User: The target is holo-[acyl-carrier-protein] synthase, the enzyme that attaches a phosphopantetheine arm to acyl carrier protein. Where does my 89-residue minibinder sit on it?

Target sequence: MLGLGHDVVDVPAFAKQLNEPGTRMRNLFSMREIWQTAQRSQLKHDDEAVHLAARWAGKEAFLKAWCAAISRHAKDGAEVAYPYTLDNFPWVRIEILDDSHGVPRVILSSEVQRKVQQSLGLPLDPVCQSYDISISISHDGPIASAVVMLEI

Starting binder: DELINKLFKLWDKYFDAGGGNSELAIKMIREMIKILEEEEDDELLEQVIEIIEDFIEYAFGDEGEEIEEKIEEAESYKEIIKILREAIQ

Computed backbone of the complex, before any changes:
Amino acid sequence: MLGLGHDVVDVPAFAKQLNEPGTRMRNLFSMREIWQTAQRSQLKHDDEAVHLAARWAGKEAFLKAWCAAISRHAKDGAEVAYPYTLDNFPWVRIEILDDSHGVPRVILSSEVQRKVQQSLGLPLDPVCQSYDISISISHDGPIASAVVMLEI
Amino acid sequence: DELINKLFKLWDKYFDAGGGNSELAIKMIREMIKILEEEEDDELLEQVIEIIEDFIEYAFGDEGEEIEEKIEEAESYKEIIKILREAIQ
Repeated sequence: MLGLGHDVVDVPAFAKQLNEPGTRMRNLFSMREIWQTAQRSQLKHDDEAVHLAARWAGKEAFLKAWCAAISRHAKDGAEVAYPYTLDNFPWVRIEILDDSHGVPRVILSSEVQRKVQQSLGLPLDPVCQSYDISISISHDGPIASAVVMLEI
Repeated sequence: DELINKLFKLWDKYFDAGGGNSELAIKMIREMIKILEEEEDDELLEQVIEIIEDFIEYAFGDEGEEIEEKIEEAESYKEIIKILREAIQ
């Protein structure tokens, strides 16, 4: 069982939208994500928008990986329920956070974790996640890119 | 905000260690209690509640649900500290 997702973000365009008066784009990110990107931006002396754009690419790549996994699961004859629409997708609950070595990880709220397991016919284990999420993020110049893979 | 920064630094430390360590999670809660005993800011109570709830969810998952509900309903730092002390006994 495998889902793969990829997304590319135009960093200047993202930064412009992020800085527009009345924007709601910061609401796509958790308090932890905002705090961590501010810390990383201060250390690197760069624009916070770059770090947020990279995380946005990660969230989009995760959605694509999940949708791909659901589609594959359905083709195997499983009953499928898409738990969210794009309008109600819980972006804040899919966190992209870096460790001290700059390695990104995808952190899901308990509710989203259960939705992933249910949508893919995986065991509902309250202690241990029954699948792995891999993420890689790069940015170079005006482009941020993320790849997410779901695997058993 | 010094209080908020101190709390997020503890969370970040737990996250950097990889999580899943109940002894470390309890240690982080003890450190949170010390911070809350020394620094109170009524204007930040709601943010403090959110940070602590997020930590409990991350560290304990479904097992922390009762603790999260108590923290959400807290109306003072004294209540939060009491809940946290009981949780780590």

Model: It covers a helical patch containing the target's Met31, Arg32 and Trp35, and extends over the strands and loops from Leu97 toward Ser110 and Arg114. The binder's first and third helices supply most of the contacts. All structures and outcomes here are computed predictions, untested by experiment.

User: Is binding worse after changing the binder's aspartate 12 to proline and glutamate 63 to tyrosine?

Model: Yes, it is predicted to be worse. Binder Asp12 rests against target Trp35 and hydrogen-bonds to Gln36, while binder Glu63 only grazes target Val127. The variant cannot be placed reliably. Proline may disrupt the first helix, but the effects of the two changes cannot be separated.

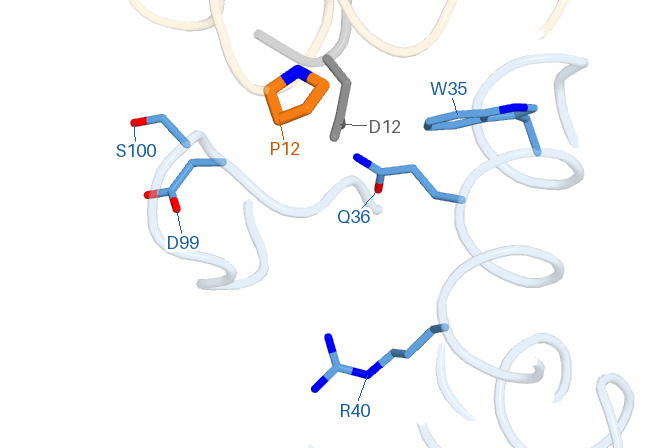
Binder aspartate 12 to proline, with the old side chain gray, the new one orange, and target residues including Trp35 and Gln36 blue. In every panel, a dashed line is a polar contact in that particular model; the discussion ignores those that don't recur across predictions.

User: Would a variant with asparagine 5 to methionine beat the starting design?

Model: Probably not; it is expected to fall short. Binder Asn5 hydrogen-bonds to target Trp35, and no dependable binding position emerges with methionine. Losing that polar partner for the indole is a plausible cause.

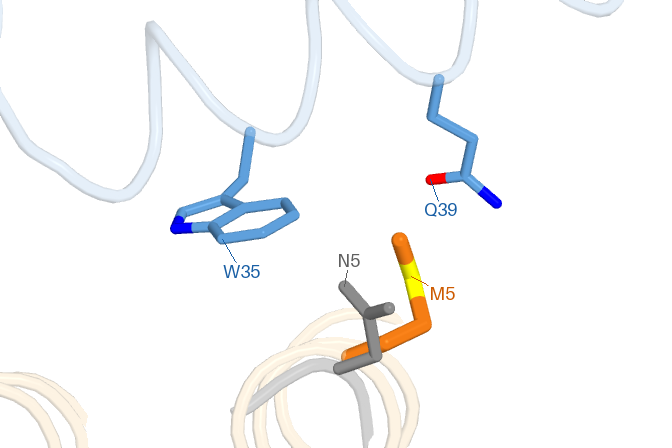
Binder asparagine 5 to methionine, beside target Trp35 and Gln39.

User: How would binding shift with aspartate 54 to valine and aspartate 62 to glutamate?

Model: It is predicted to weaken greatly. Binder Asp54 just brushes target Arg32, whereas binder Asp62 forms a salt bridge with target Arg114 and touches Pro126. Glutamate keeps the charge but lengthens the reach, and valine suits helices poorly. With the variant's placement uncertain, either could be responsible.

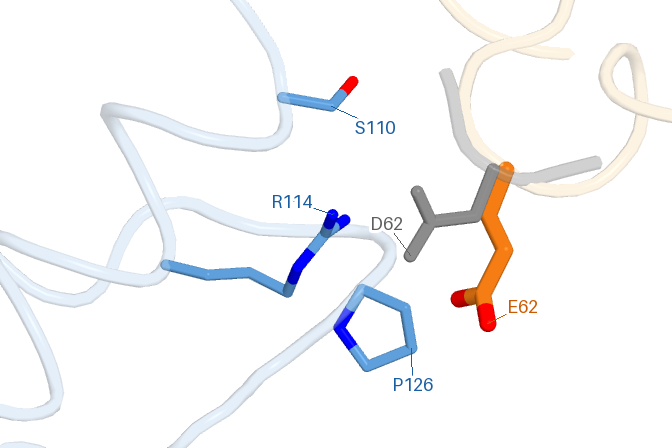
Binder aspartate 62 to glutamate, overlaid on the earlier pose near target Ser110, Arg114 and Pro126.

User: What is your best estimate for glutamate 57 to aspartate?

Model: It strengthens binding, by this prediction, and becomes the current lead. In the binder's third helix, Glu57 touches target Ser109 and hydrogen-bonds to the backbone of Ser110. Aspartate keeps that bond, adds one to the serine's side chain and packs against it, suggesting that a shorter reach fits better. Elsewhere, binder Asp54 gains a salt bridge to target Arg93, while binder Trp11 and Phe15 lose contact with target Leu97 and Asp98, respectively.

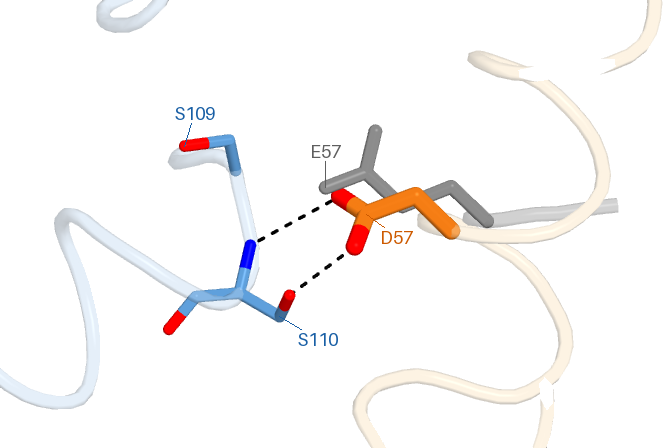
Binder glutamate 57 to aspartate, beside target Ser109 and Ser110.

User: With aspartate 12 to histidine, is binding tightened or loosened?

Model: Tightened, according to the prediction, so this change is carried forward too. In the current lead, binder Asp12 simply lies against target Trp35. Histidine retains that contact, reaches target Ser100, and hydrogen-bonds to target Gln36 and the backbone of Asp98. A ring that can both donate and accept hydrogen bonds seems suited to bridging these regions. The binder's Trp11 and Phe15 also recover their lost contacts, and its Asp54 gains a backbone hydrogen bond to target Arg32.

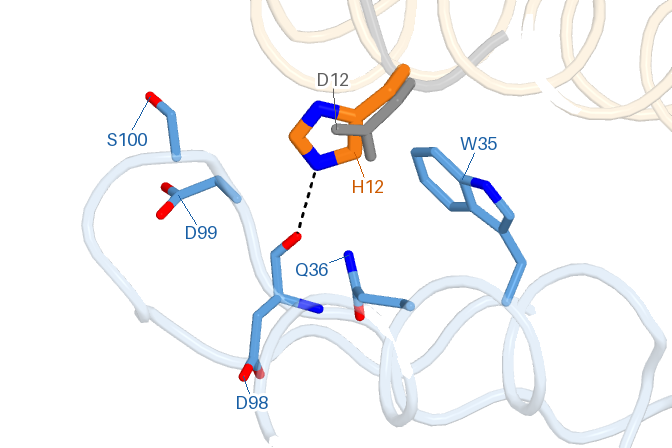
Binder aspartate 12 to histidine, among target Trp35, Gln36, Asp98 and Ser100.

User: Is aspartate 57 to glutamine an upgrade or a downgrade?

Model: A large predicted downgrade. Binder Asp57 holds both the backbone and side chain of target Ser110, while glutamine leaves the docking unresolved. It is as long as the earlier glutamate but uncharged, so both length and charge may matter.

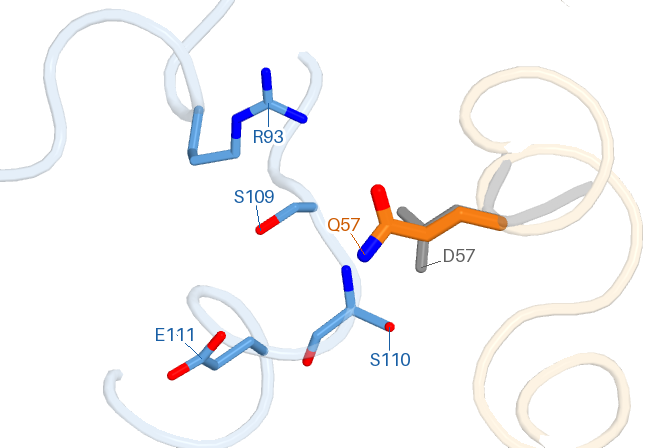
Binder aspartate 57 to glutamine, overlaid on the earlier pose near target Ser109, Ser110 and Glu111.

User: Is binding worse than the current lead's after isoleucine 49 to lysine and aspartate 54 to arginine?

Model: No, it is predicted to be better, and both changes join the current lead. Binder position 49 has no lasting target contact before or after. Binder Arg54 keeps the backbone bond to target Arg32 and packs against target Arg93 despite their like charges. The salt bridge to Arg93 passes from binder Asp54 to Glu50. That rearrangement may explain the gain, though neither change is made alone.

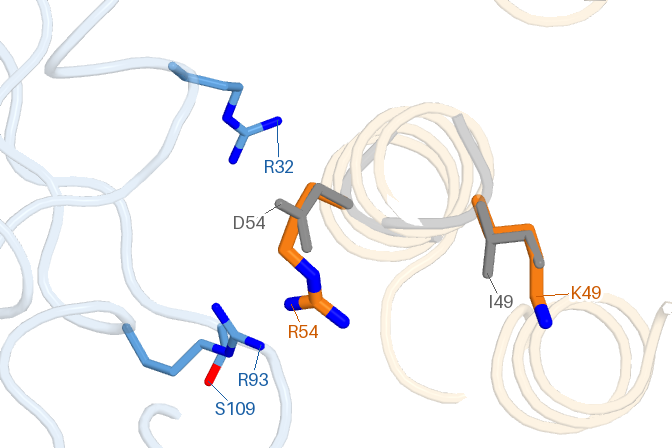
Binder aspartate 54 to arginine and isoleucine 49 to lysine, with target Arg32, Arg93 and Ser109.

User: If built, would the tyrosine 58 to phenylalanine variant beat the current lead?

Model: Probably not; it is predicted to fall far short. Either ring lies against target Ile107. However, binder His12 loses its contact with target Trp35, and binder Phe15 loses target Asp98 and its backbone bond to target Arg105. The hydroxyl, which bonds to Arg105 in the starting design, may help organize this area.

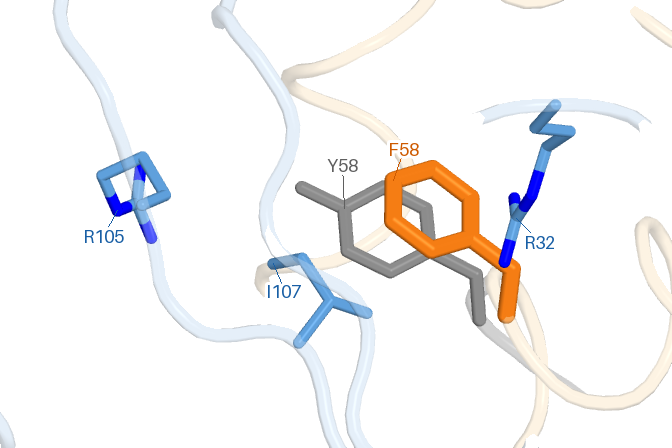
Binder tyrosine 58 to phenylalanine, near target Arg32, Arg105 and Ile107.

User: How would binding shift if the binder took on glycine 18 to tyrosine?

Model: It is expected to weaken sharply. Gly18, in a binder loop, scarcely meets target Arg105. Tyrosine reaches target Ile107, and some contacts form elsewhere, but the hydrogen bonds from binder His12 to target Gln36 and from binder Phe15 to target Arg105 disappear. The added bulk may shift the binder out of a better position.

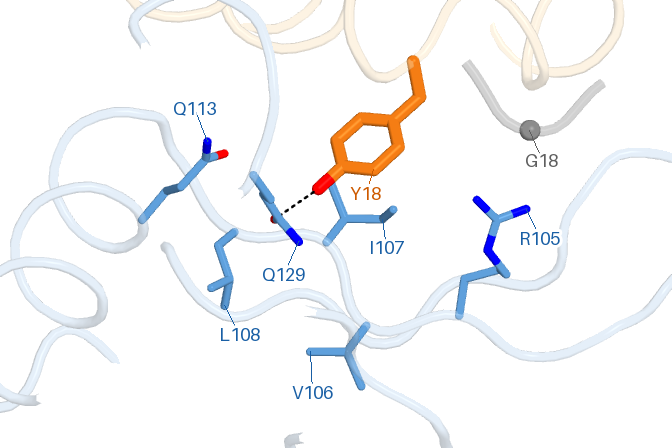
Binder glycine 18 to tyrosine, with the old binder overlaid on the new pose near target Arg105 and Ile107.

User: Would you estimate that isoleucine 4 to lysine with glutamate 66 to lysine strengthens, weakens or preserves binding?

Model: Weakens it greatly, by this prediction. Neither original binder residue contacts the target consistently, yet the variant has no convincing placement. The contacts do not explain this result.

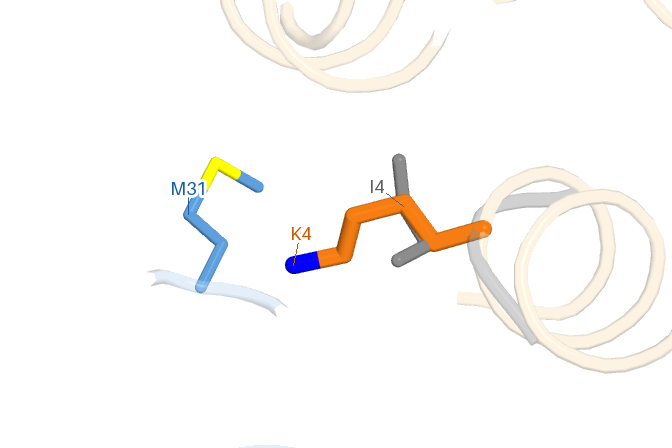
Binder isoleucine 4 to lysine, overlaid on the earlier pose near target Met31.

User: Do aspartate 1 to serine and glutamate 38 to alanine tighten or loosen binding?

Model: Seemingly neither; predicted binding is about the same, and the current lead stays. These positions, at the binder's tip and in its second helix, make no sustained target contact in either form.

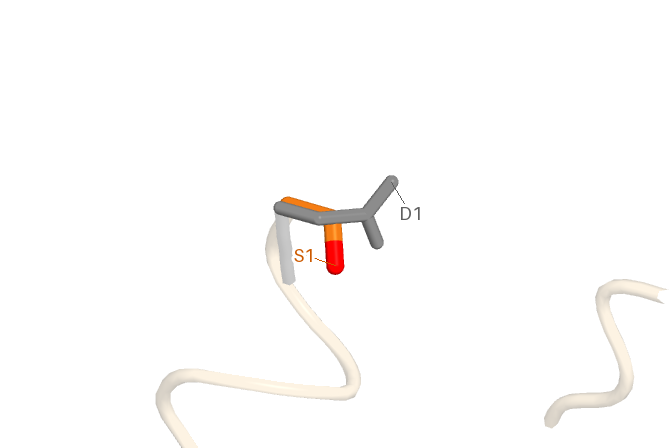
Binder aspartate 1 to serine, with no target residue close enough to show.

User: Is glutamate 50 to proline an upgrade or a downgrade?

Model: A steep downgrade, as modelled. Binder Glu50 packs against target Met31 and pairs with Arg93, while the variant finds no reliable pose. Proline removes the charge and probably distorts the third helix.

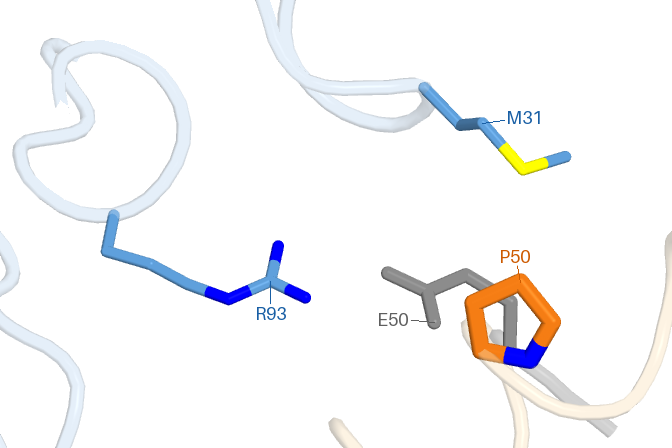
Binder glutamate 50 to proline, overlaid on the earlier pose near target Met31 and Arg93.

User: Does the binder do worse with aspartate 62 to proline and isoleucine 83 to alanine?

Model: No, it is predicted to bind about the same, and neither change is kept. Binder Pro62 gives up the salt bridge to target Arg114 and only skims Ser110. Binder position 83 has no steady contact either way. That bridge therefore looks dispensable, at least in this setting.

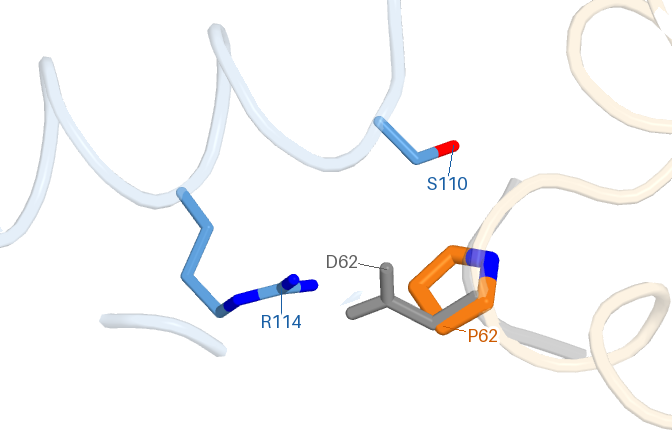
Binder aspartate 62 to proline, near target Ser110 and Arg114.

User: Would lysine 9 to proline beat the current lead?

Model: Probably not; its predicted binding is far worse. Binder Lys9 lies against target Trp35, and with proline the complex becomes uncertain. Lost packing, a disturbed first helix or both could account for it.

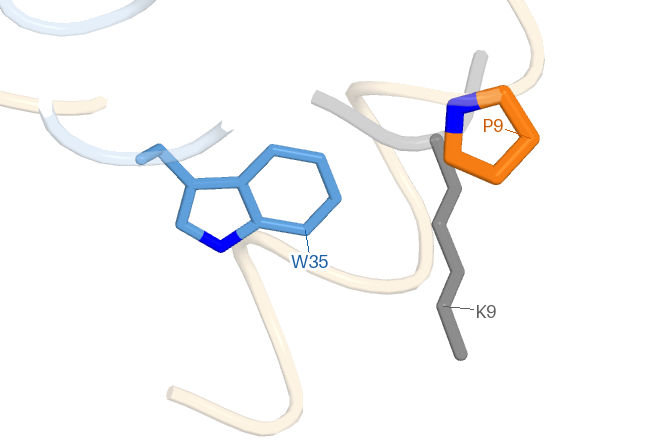
Binder lysine 9 to proline, beside target Trp35.

User: How would binding respond to tyrosine 58 to tryptophan?

Model: It is predicted to weaken substantially. Binder Tyr58 packs against target Ile107, but tryptophan makes only glancing contact with Ile107 and Arg32. The backbone bonds from binder Phe15 to target Arg105 and binder Arg54 to target Arg32 also vanish. As with phenylalanine, an aromatic ring alone appears insufficient.

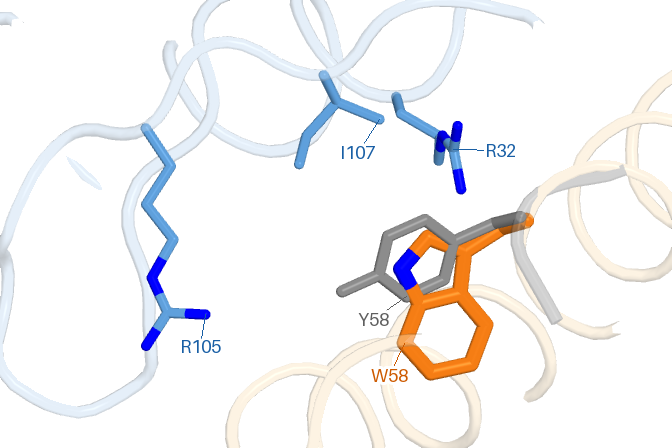
Binder tyrosine 58 to tryptophan, near target Arg32, Arg105 and Ile107.

User: What is your estimate for lysine 9 to methionine?

Model: Much weaker binding, by this prediction. Binder Lys9 packs against target Trp35, whereas the methionine variant has no trustworthy placement. Methionine is comfortable in helices, so helix disruption is unlikely to explain both losses here. Lysine's positive charge may matter, perhaps through attraction to the indole ring.

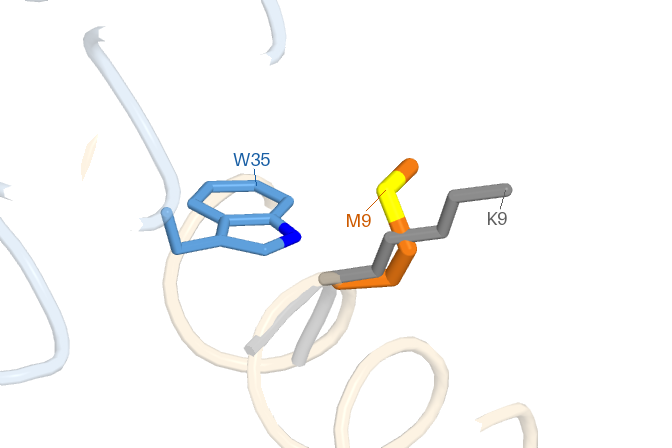
Binder lysine 9 to methionine, overlaid on the earlier pose beside target Trp35.

User: With arginine 54 to asparagine, is binding tightened or loosened?

Model: Loosened considerably, as modelled. Binder Arg54 packs against target Arg93 and bonds through its backbone to Arg32, while asparagine hardly reaches Arg32. The salt bridge from binder Glu50 is lost, as are contacts from binder His12 to target Ser100 and binder Asp57 to target Ser109. Arginine's long side chain plausibly supports this wider network.

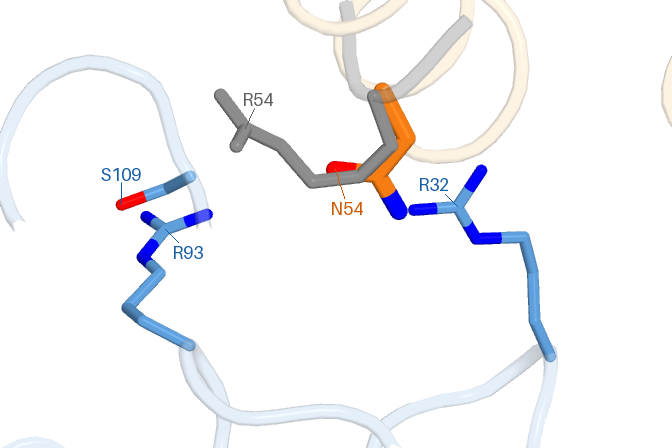
Binder arginine 54 to asparagine, near target Arg32, Arg93 and Ser109.

User: Which design is best overall?

Model: The one combining glutamate 57 to aspartate, aspartate 12 to histidine, isoleucine 49 to lysine and aspartate 54 to arginine. It is predicted to bind far better than the starting design, with a confidently modelled interface.

Final binder: DELINKLFKLWHKYFDAGGGNSELAIKMIREMIKILEEEEDDELLEQVKEIIERFIDYAFGDEGEEIEEKIEEAESYKEIIKILREAIQ

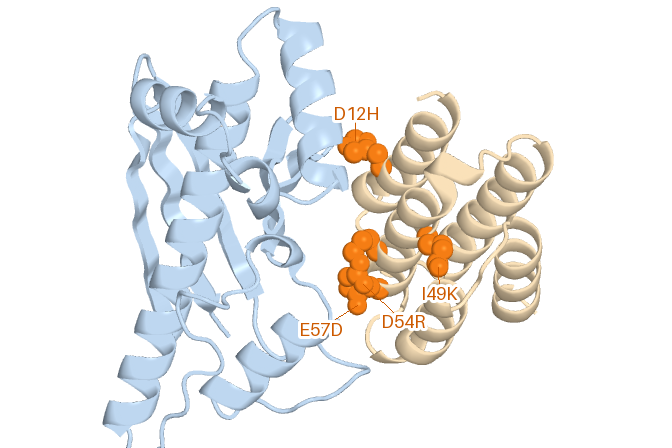
The final complex, with the target pale blue, the binder pale orange and the changed side chains as orange spheres.

User: What does this target want from a binder?

Model: On the binder's first helix, the predictions favor polar Asn5 and positively charged Lys9 against target Trp35, with His12 bridging target Gln36 and Asp98. The binder's aromatic Phe8, Trp11 and Phe15 supply broad packing, although no variant tests them.

On the binder's third helix, they favor acidic Glu50 and long Arg54 around target Arg93, short, acidic Asp57 at target Ser110, and Tyr58, with its hydroxyl, against target Ile107.

They disfavor proline in these two helices, a bulky ring at binder Gly18 and other aromatics in place of binder Tyr58. The salt bridge from binder Asp62 appears optional, but positions without direct contacts are not automatically safe to change.